# Shaping a minibinder against a beta flower domain

The target was a 4-fold beta flower domain-containing protein from Chloroflexota, or possibly just one domain of that protein.

Target sequence: MKPIYSTNGEWVALIREGHLYDTRGDWIGWLEGRDIYTRDGEYAGFLSHDGRILHERVRRQRPRRPAPPTPPRIRPPSKVPLAPLFAEQPWNLVDVFEEAPEVFKYISDLRPDWEE

Starting sequence of the 94-residue helical binder: SEEEARNARDDEWVEAVLRALVSDADGRELERLFMRIVEALRRGDDAQFDRAEAEFMELAGRILAKLPRKDHKRFERILDILGRRVLQADRAAQ

Computed backbone of the complex, before any changes:
């Protein structure tokens, strides 16, 4: 189980067995290699070598991918290691959890858009 | 349409901020490279896209290096607006 941090050092997600979860253990997406997809199969970004989820400011549309079967919820750890001290990412990359967390619209800490 | 109206407002804002922040030469070159990116998407020309995108990003980096730090957020917002326009163009070409 791998904790994911935003650039400011906040714990924002978990990776377990190719799936992405929020900090409450609810499934919010999955990985194909280092590529990250939302529950709806939309490309969200990639997992950087230093463990952040980033996307390019200028990028092409990626094909939508069929979602895997919904995995069970997980029990998140009560605490995680201290985040690394991150260098500022290159200016052409955006930290998704800092700049556009609503892309993962099923995050428990964000209000889902469930207007009728 | 609302998208067209938003795009028009974004274009006006981008033009005004570029005029305030960068030289006329850099602003024209950014626009030229952006239009080459859009043309590459319209043609499905991956090699042109890769080259134009790389040149665009190199120029954007040089501009940022010259800008006072207080201006970086506005310029980065231009890049975000243009990035969304690239996604719009790519979706339209599919």
């Amino acid at each position: 189980m791998k904790p994911i941090y935003s650039t400011n050092g906040e714990w924002v997600a978990l990776i377990r067995e190719g799936h992405l979860y929020d900090t409450r253990g609810d499934w919010i997406g999955w990985l194909e290699g280092r590529d990250i997809y939302t529950r709806d199969g939309e490309y969200a970004g990639f997992l950087s070598h230093d463990g952040r989820i980033l996307h390019e400011r200028v990028r092409r549309q990626r094909p939508r991918r069929p979602a895997p079967p919904t995995p069970p919820r997980i029990r998140p750890p009560s605490k995680v290691p201290l985040a690394p001290l991150f260098a500022e990412q290159p200016w052409n990359l955006v930290d998704v959890f800092e700049e556009a967390p609503e892309v993962f619209k099923y995050i428990s800490d964000l209000r889902p858009d469930w207007e009728e | 349409s609302e998208e067209e109206a938003r795009n028009a407002r974004d274009d006006e804002w981008v033009e005004a901020v570029l005029r305030a922040l960068v030289s006329d030469a850099d602003g024209r070159e950014l626009e030229r490279l952006f239009m080459r990116i859009v043309e590459a998407l319209r043609r499905g020309d991956d090699a042109q896209f890769d080259r134009a995108e790389a040149e665009f990003m190199e120029l954007a980096g040089r501009i940022l290096a010259k800008l006072p730090r207080k201006d970086h957020k506005r310029f980065e917002r231009i890049l975000d607006i243009l990035g969304r326009r690239v996604l719009q163009a790519d979706r339209a070409a599919q």

The site consisted mostly of target loops, one running from Arg57 to Gln61 and another carrying Glu88, Trp91 and Asn92, with Val94 and Glu99 nearby. Every structure and effect described here was computed rather than measured. Each variant was built on the current lead and compared with it. Mutations were always in the binder, and the partners named for them belong to the target.

## Around the target's Arg57 to Gln61 loop

The first variant combined leucine 41 to phenylalanine with glutamate 53 to isoleucine, and was expected to weaken binding. Leu41, on the second helix, had rested against the target's Arg60, while Glu53, on the third, only grazed Val58. The variant could not be placed reliably, so its new contacts were unknown.

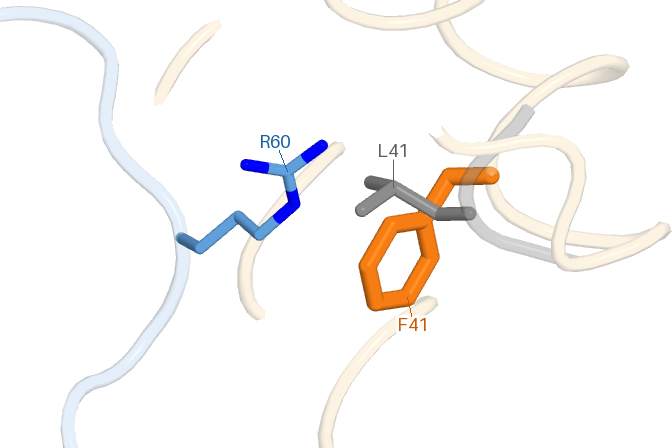
Leucine 41 to phenylalanine near Arg60, with the old side chain gray, the new one orange and the target blue. The close-ups each come from a single predicted structure, whose polar contacts are dashed; the text counts only contacts that most of the models share.

Leucine 87 to alanine with aspartate 90 to glutamate weakened predicted binding. On the fourth helix, Leu87 had lain across the target's Arg59, Arg60 and Gln61, and Asp90 had made a salt bridge to Arg60 and a hydrogen bond to the Gln61 backbone. No dependable pose emerged, perhaps because alanine covers less surface and glutamate holds its charge farther out.

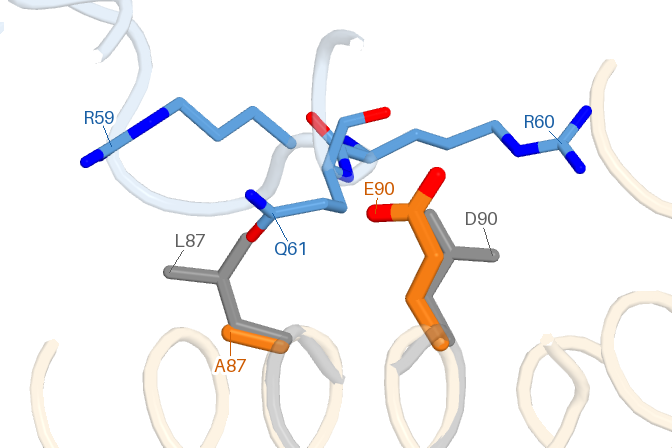
Leucine 87 to alanine and aspartate 90 to glutamate, overlaid on the earlier pose beside target Arg59, Arg60 and Gln61.

When valine 86 to alanine and leucine 87 to arginine were introduced, modelled binding was weakened. Val86 had packed against the target's Val58, so two neighbouring hydrophobic contacts were altered at once. With the docking uncertain, neither could be singled out.

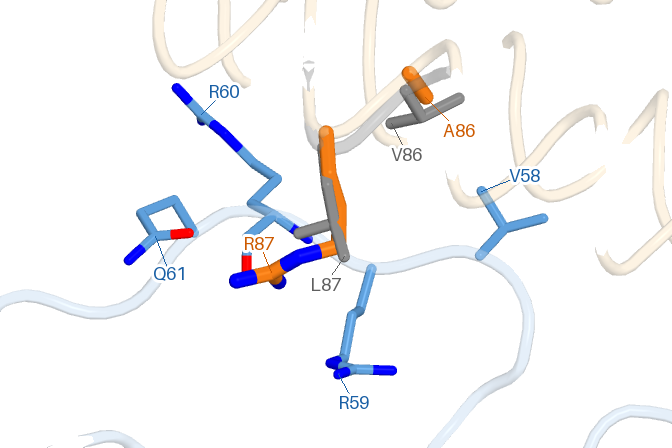
Valine 86 to alanine and leucine 87 to arginine, overlaid on the earlier pose along target Val58 to Gln61.

Bearing leucine 41 to methionine and glutamine 94 to methionine, the binder was predicted to bind less strongly. Terminal Gln94 had scarcely reached the target's Gln61. A flexible methionine may have supported Arg60 less well than Leu41 had, but there was no trustworthy pose to check.

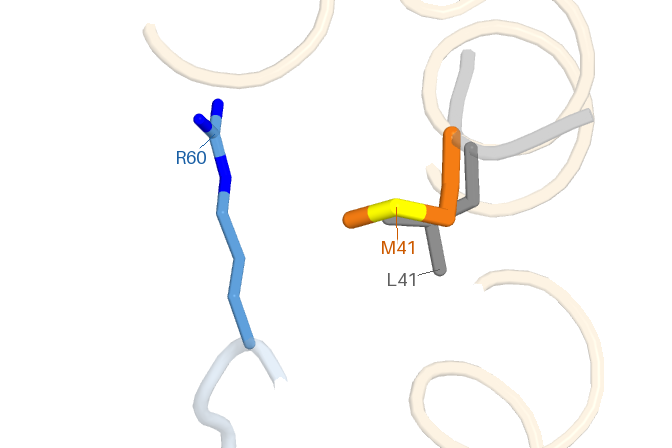
Leucine 41 to methionine near the target's Arg60.

## Between the target's Trp91 and Gln61

Given leucine 64 to glutamate and glycine 83 to alanine, computed binding dropped. Leu64 had leaned on the target's Trp91, and Gly83 had sat just within reach of Arg57 and Val58. The new arrangement was unresolved, though a carboxylate is plausibly a poor substitute for leucine against an aromatic ring.

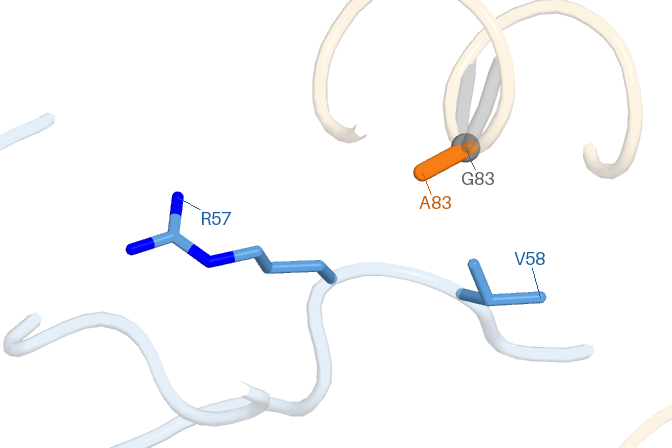
Glycine 83 to alanine, overlaid on the earlier pose near target Arg57 and Val58.

With phenylalanine 49 to leucine and arginine 91 to isoleucine, predicted binding weakened. The ring of Phe49 had packed against the target's Arg60, and the binder's Arg91 had hydrogen-bonded to Gln61. No convincing complex was found, and losing either the ring or the hydrogen-bond donor could have contributed.

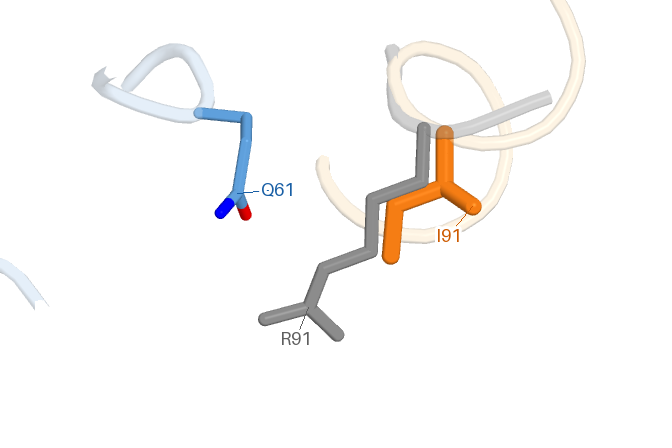
Arginine 91 to isoleucine, overlaid on the earlier pose by the target's Gln61.

Glutamate 53 to phenylalanine with arginine 85 to methionine was expected to improve binding greatly. Where glutamate had only brushed the target's Val58, phenylalanine packed against it, while position 85 had no lasting partner before or after. The binder's Met57 left Val58 and its Arg91 lost the hydrogen bond to Gln61. The new hydrophobic contact seemed the likelier cause, although it was never tested alone. This variant became the current lead.

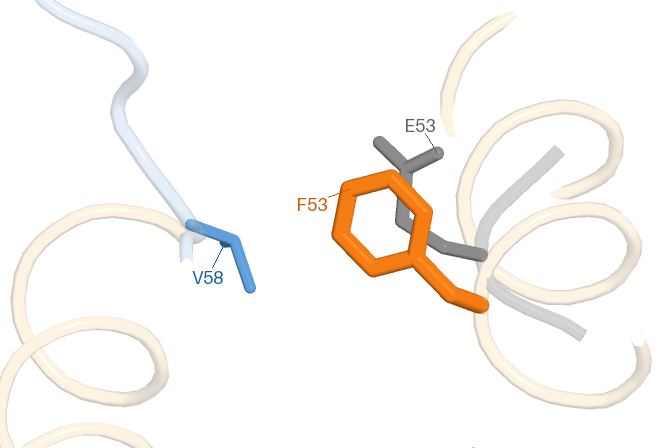
Glutamate 53 to phenylalanine beside the target's Val58.

Glutamate 76 to tryptophan with leucine 87 to aspartate sharply weakened modelled binding. Glu76 had formed a salt bridge with the target's Arg57, and Leu87 had packed on Arg59 and Gln61. The variant found no credible pose, possibly because it gave up both a charge pair and a nonpolar surface.

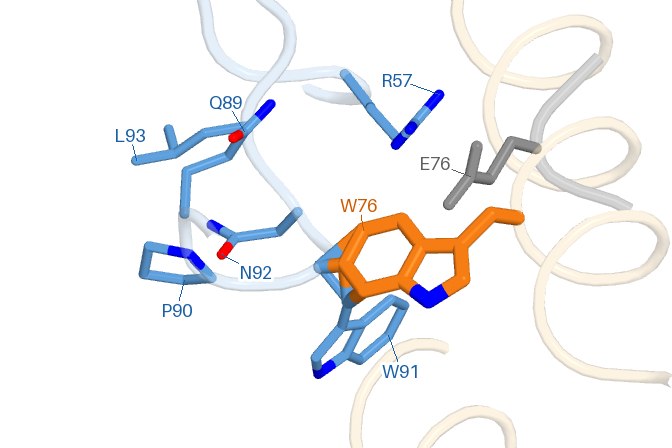
Glutamate 76 to tryptophan near target Arg57 and the Gln89 to Leu93 stretch.

When leucine 41 to glutamine and valine 86 to alanine were introduced, predicted binding was greatly weakened. Gln41 traded packing on the target's Arg60 for a hydrogen bond to the Gln61 backbone, and Ala86 fell short of Val58. The binder's Asp90 lost its salt bridge and backbone hydrogen bond, and Arg91 stopped packing on Gln61. New contacts from binder Asp50 to Arg60 and Phe56 to Val58 apparently could not compensate.

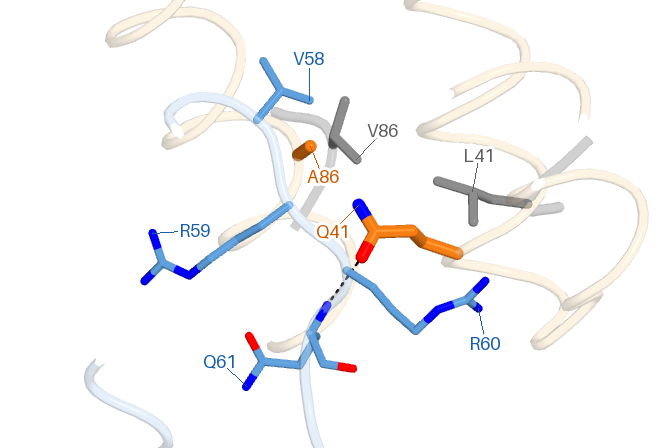
Leucine 41 to glutamine and valine 86 to alanine along target Val58 to Gln61.

Bearing phenylalanine 49 to tryptophan and leucine 64 to phenylalanine, the binder was predicted to bind more strongly. Both positions kept their partners, Trp49 on the target's Arg60 and Phe64 on its Trp91. Broader aromatic faces probably suited the flat guanidinium and indole groups. Both mutations passed into the current lead.

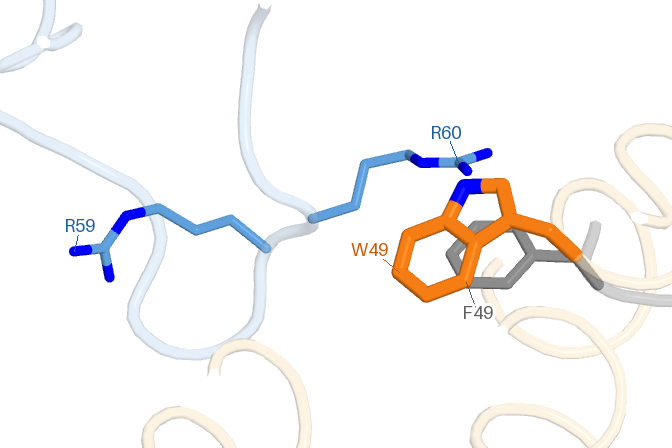
Phenylalanine 49 to tryptophan beside target Arg59 and Arg60.

## The fourth helix and its neighbours

Given leucine 41 to phenylalanine and leucine 79 to glutamate, computed binding dropped steeply. Leu41 had supported the target's Arg60, and Leu79 had packed against both Arg57 and Trp91. The placement became unreliable. Although glutamate can pair with arginine, position 79 may have needed a nonpolar side chain.

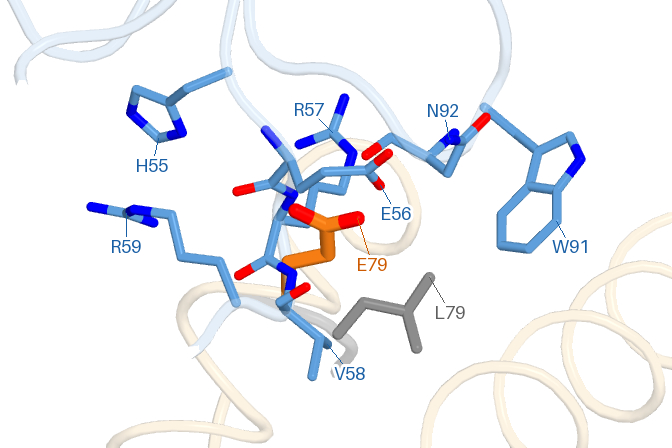
Leucine 79 to glutamate, overlaid on the earlier pose near target His55 to Arg59, Trp91 and Asn92.

With aspartate 46 to glutamine and leucine 79 to methionine, predicted binding held about steady. A hydrogen bond replaced the salt bridge from position 46 to the target's Arg60, and Met79 still touched Arg57 and Trp91. Binder Phe75, Val86 and Asp90 gained packing, while Leu87 left Arg60. Both replacements seemed to preserve the essential chemistry, but neither was kept.

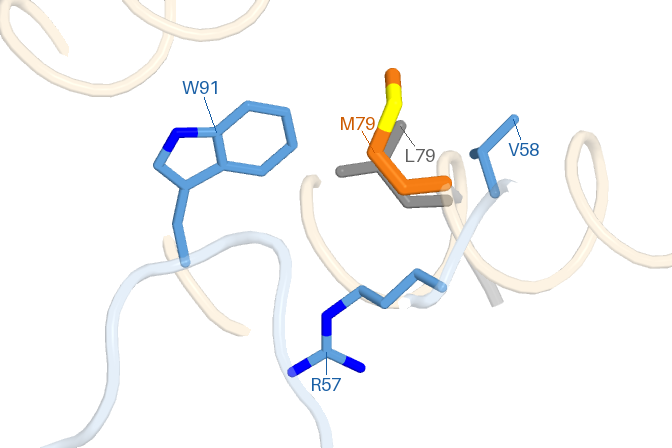
Leucine 79 to methionine among target Arg57, Val58 and Trp91.

Aspartate 90 to threonine with arginine 91 to isoleucine was expected to weaken binding. Thr90 still touched the target's Gln61, but lacked the salt bridge to Arg60 and the backbone hydrogen bond. Ile91 lost Gln61 altogether. Together this suggested that the end of the helix depended on polar contacts.

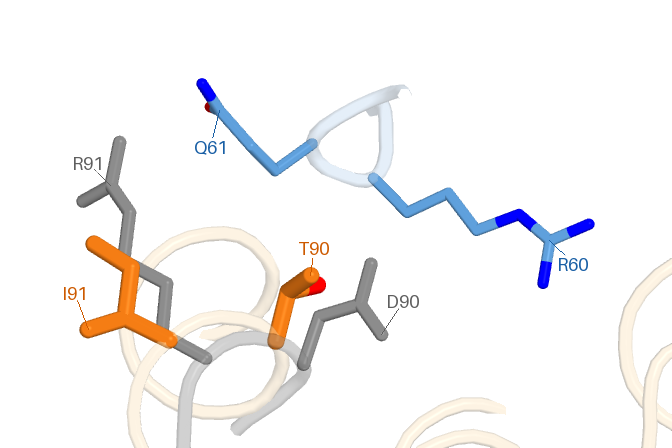
Aspartate 90 to threonine and arginine 91 to isoleucine by target Arg60 and Gln61.

Glycine 61 to tryptophan with leucine 79 to aspartate severely weakened modelled binding. The binder's Gly61 had lain at the edge of the target's Trp91, where a large ring might not fit, and aspartate again put charge in place of Leu79. Without a reliable pose, both explanations remained conjecture.

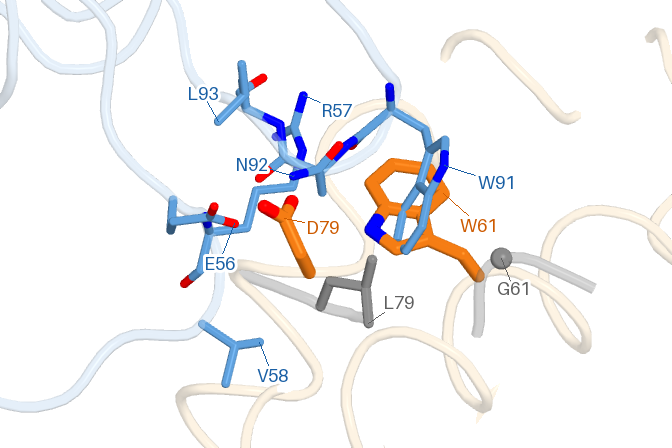
Glycine 61 to tryptophan and leucine 79 to aspartate, overlaid on the earlier pose near target Arg57, Val58, Trp91 and Asn92.

When glycine 83 to alanine and leucine 87 to arginine were introduced, predicted binding was much weakened. Ala83 now pressed on the target's Val58, and Arg87 replaced leucine's packing with a positive charge near Arg59. The binder's Asp80 moved away from the like-charged Glu99, but Asp90 lost its salt bridge to Arg60. The added methyl group may have nudged the helix out of position.

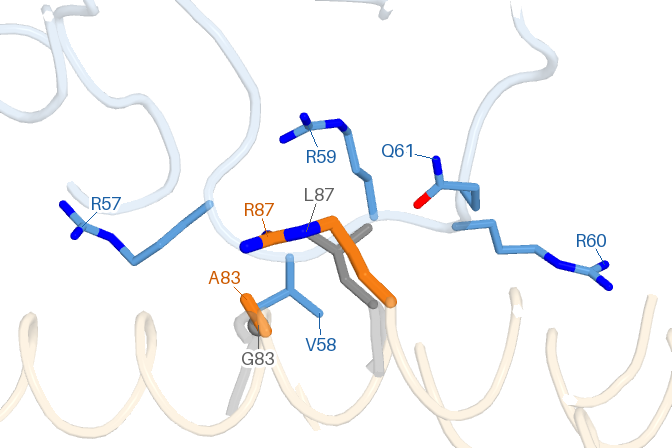
Glycine 83 to alanine and leucine 87 to arginine along target Arg57 to Gln61.

Bearing isoleucine 37 to methionine and leucine 87 to arginine, the binder was predicted to bind more strongly. Met37 just reached the target's Val58, which isoleucine had not steadily touched. Arg87 again lay near the positive Arg59, but this time packed against it, and Asp90 kept its salt bridge. These contacts did not clearly explain the gain, and arginine's effect seemed to depend on the accompanying mutation. This variant became the current lead.

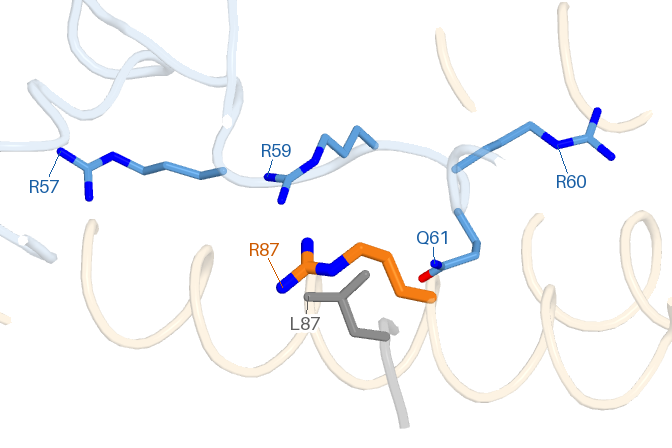
Leucine 87 to arginine among target Arg57, Arg59, Arg60 and Gln61.

## Facing the target's Arg60 and Gln61

Given aspartate 90 to tyrosine and glutamine 94 to asparagine, computed binding dropped. Tyr90 kept only the packing on the target's Gln61, and the shorter Asn94 drew away from it. Binder Asp50 paired with Arg60 and Trp49 reached Arg59, but Leu41 and Arg87 lost their packing and Arg91 its hydrogen bond. Removing the aspartate may have unsettled this whole patch.

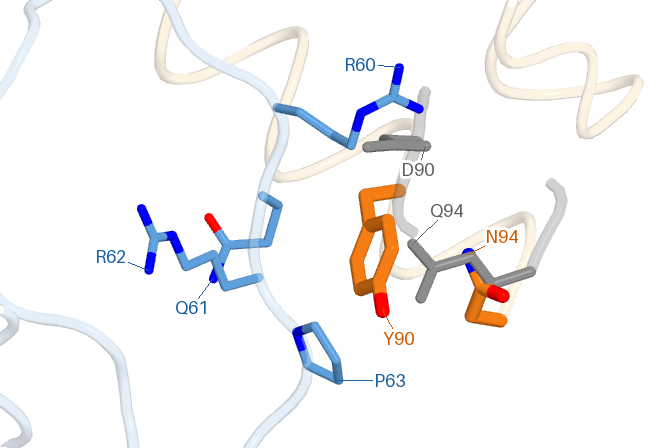
Aspartate 90 to tyrosine and glutamine 94 to asparagine near target Arg60 to Pro63.

With leucine 79 to methionine and arginine 91 to proline, predicted binding weakened. Met79 kept the target's Arg57 and Trp91 and added Val58, whereas Pro91 lost all contact with Gln61. Since Met79 had been tolerated earlier, the helix-disrupting proline was the likelier cause.

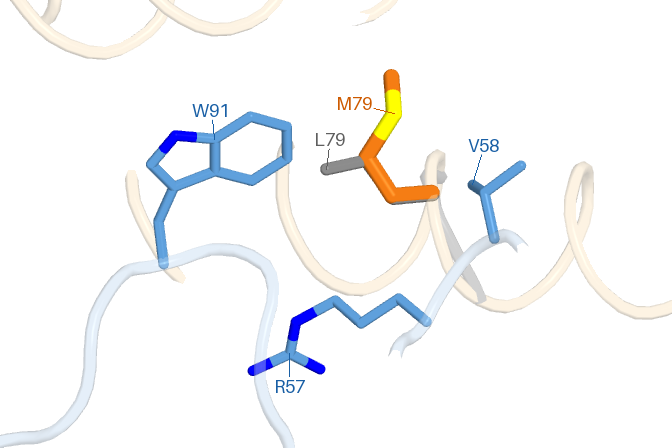
Leucine 79 to methionine beside target Arg57, Val58 and Trp91.

Leucine 41 to phenylalanine with aspartate 90 to leucine was expected to weaken binding greatly. Phe41 no longer held the target's Arg60, Leu90 offered only packing on Gln61, and the binder's Arg91 stopped packing there. Arg60 thus lost both a nonpolar support and a countercharge, which probably explained the size of the fall.

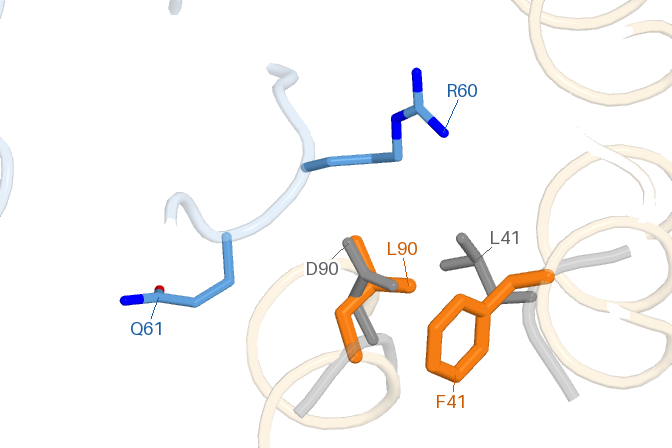
Leucine 41 to phenylalanine and aspartate 90 to leucine by target Arg60 and Gln61.

## What the target wants

The best design carried Met37, Trp49, Phe53, Phe64, Met85 and Arg87. It had a confidently modelled interface and was predicted to bind far better than the start.

Final sequence: SEEEARNARDDEWVEAVLRALVSDADGRELERLFMRMVEALRRGDDAQWDRAFAEFMELAGRIFAKLPRKDHKRFERILDILGRMVRQADRAAQ

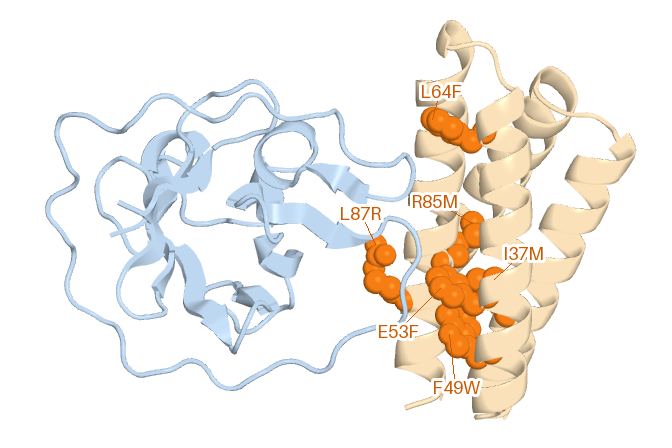
The final complex, with the target pale blue, the binder pale orange and the side chains changed from the start as orange spheres.

Because mutations came in pairs, the lessons for single positions are inferences. The predictions favored aromatic side chains at binder positions 49, 53 and 64, against the target's Arg60, Val58 and Trp91 respectively. They also favored a nonpolar residue at 79, leucine or perhaps methionine, joining binder Met57 and Ala60 around Trp91.

The charged partners were largely acidic. Binder Glu76 and Asp80 paired with the target's Arg57, and Asp46 and Asp90 with Arg60, although glutamine appeared tolerable at 46. Binder Arg91 hydrogen-bonded to Gln61, and Arg69 paired with Glu88.

The predictions argued against replacing Leu41, Asp90 or Arg91, since every variant that did so fared worse. They also disfavored acids at 64, 79 or 87, alanine at 83 or 86, and tryptophan at 61 or 76. Arginine at 87 was favored only in the variant that also carried Met37.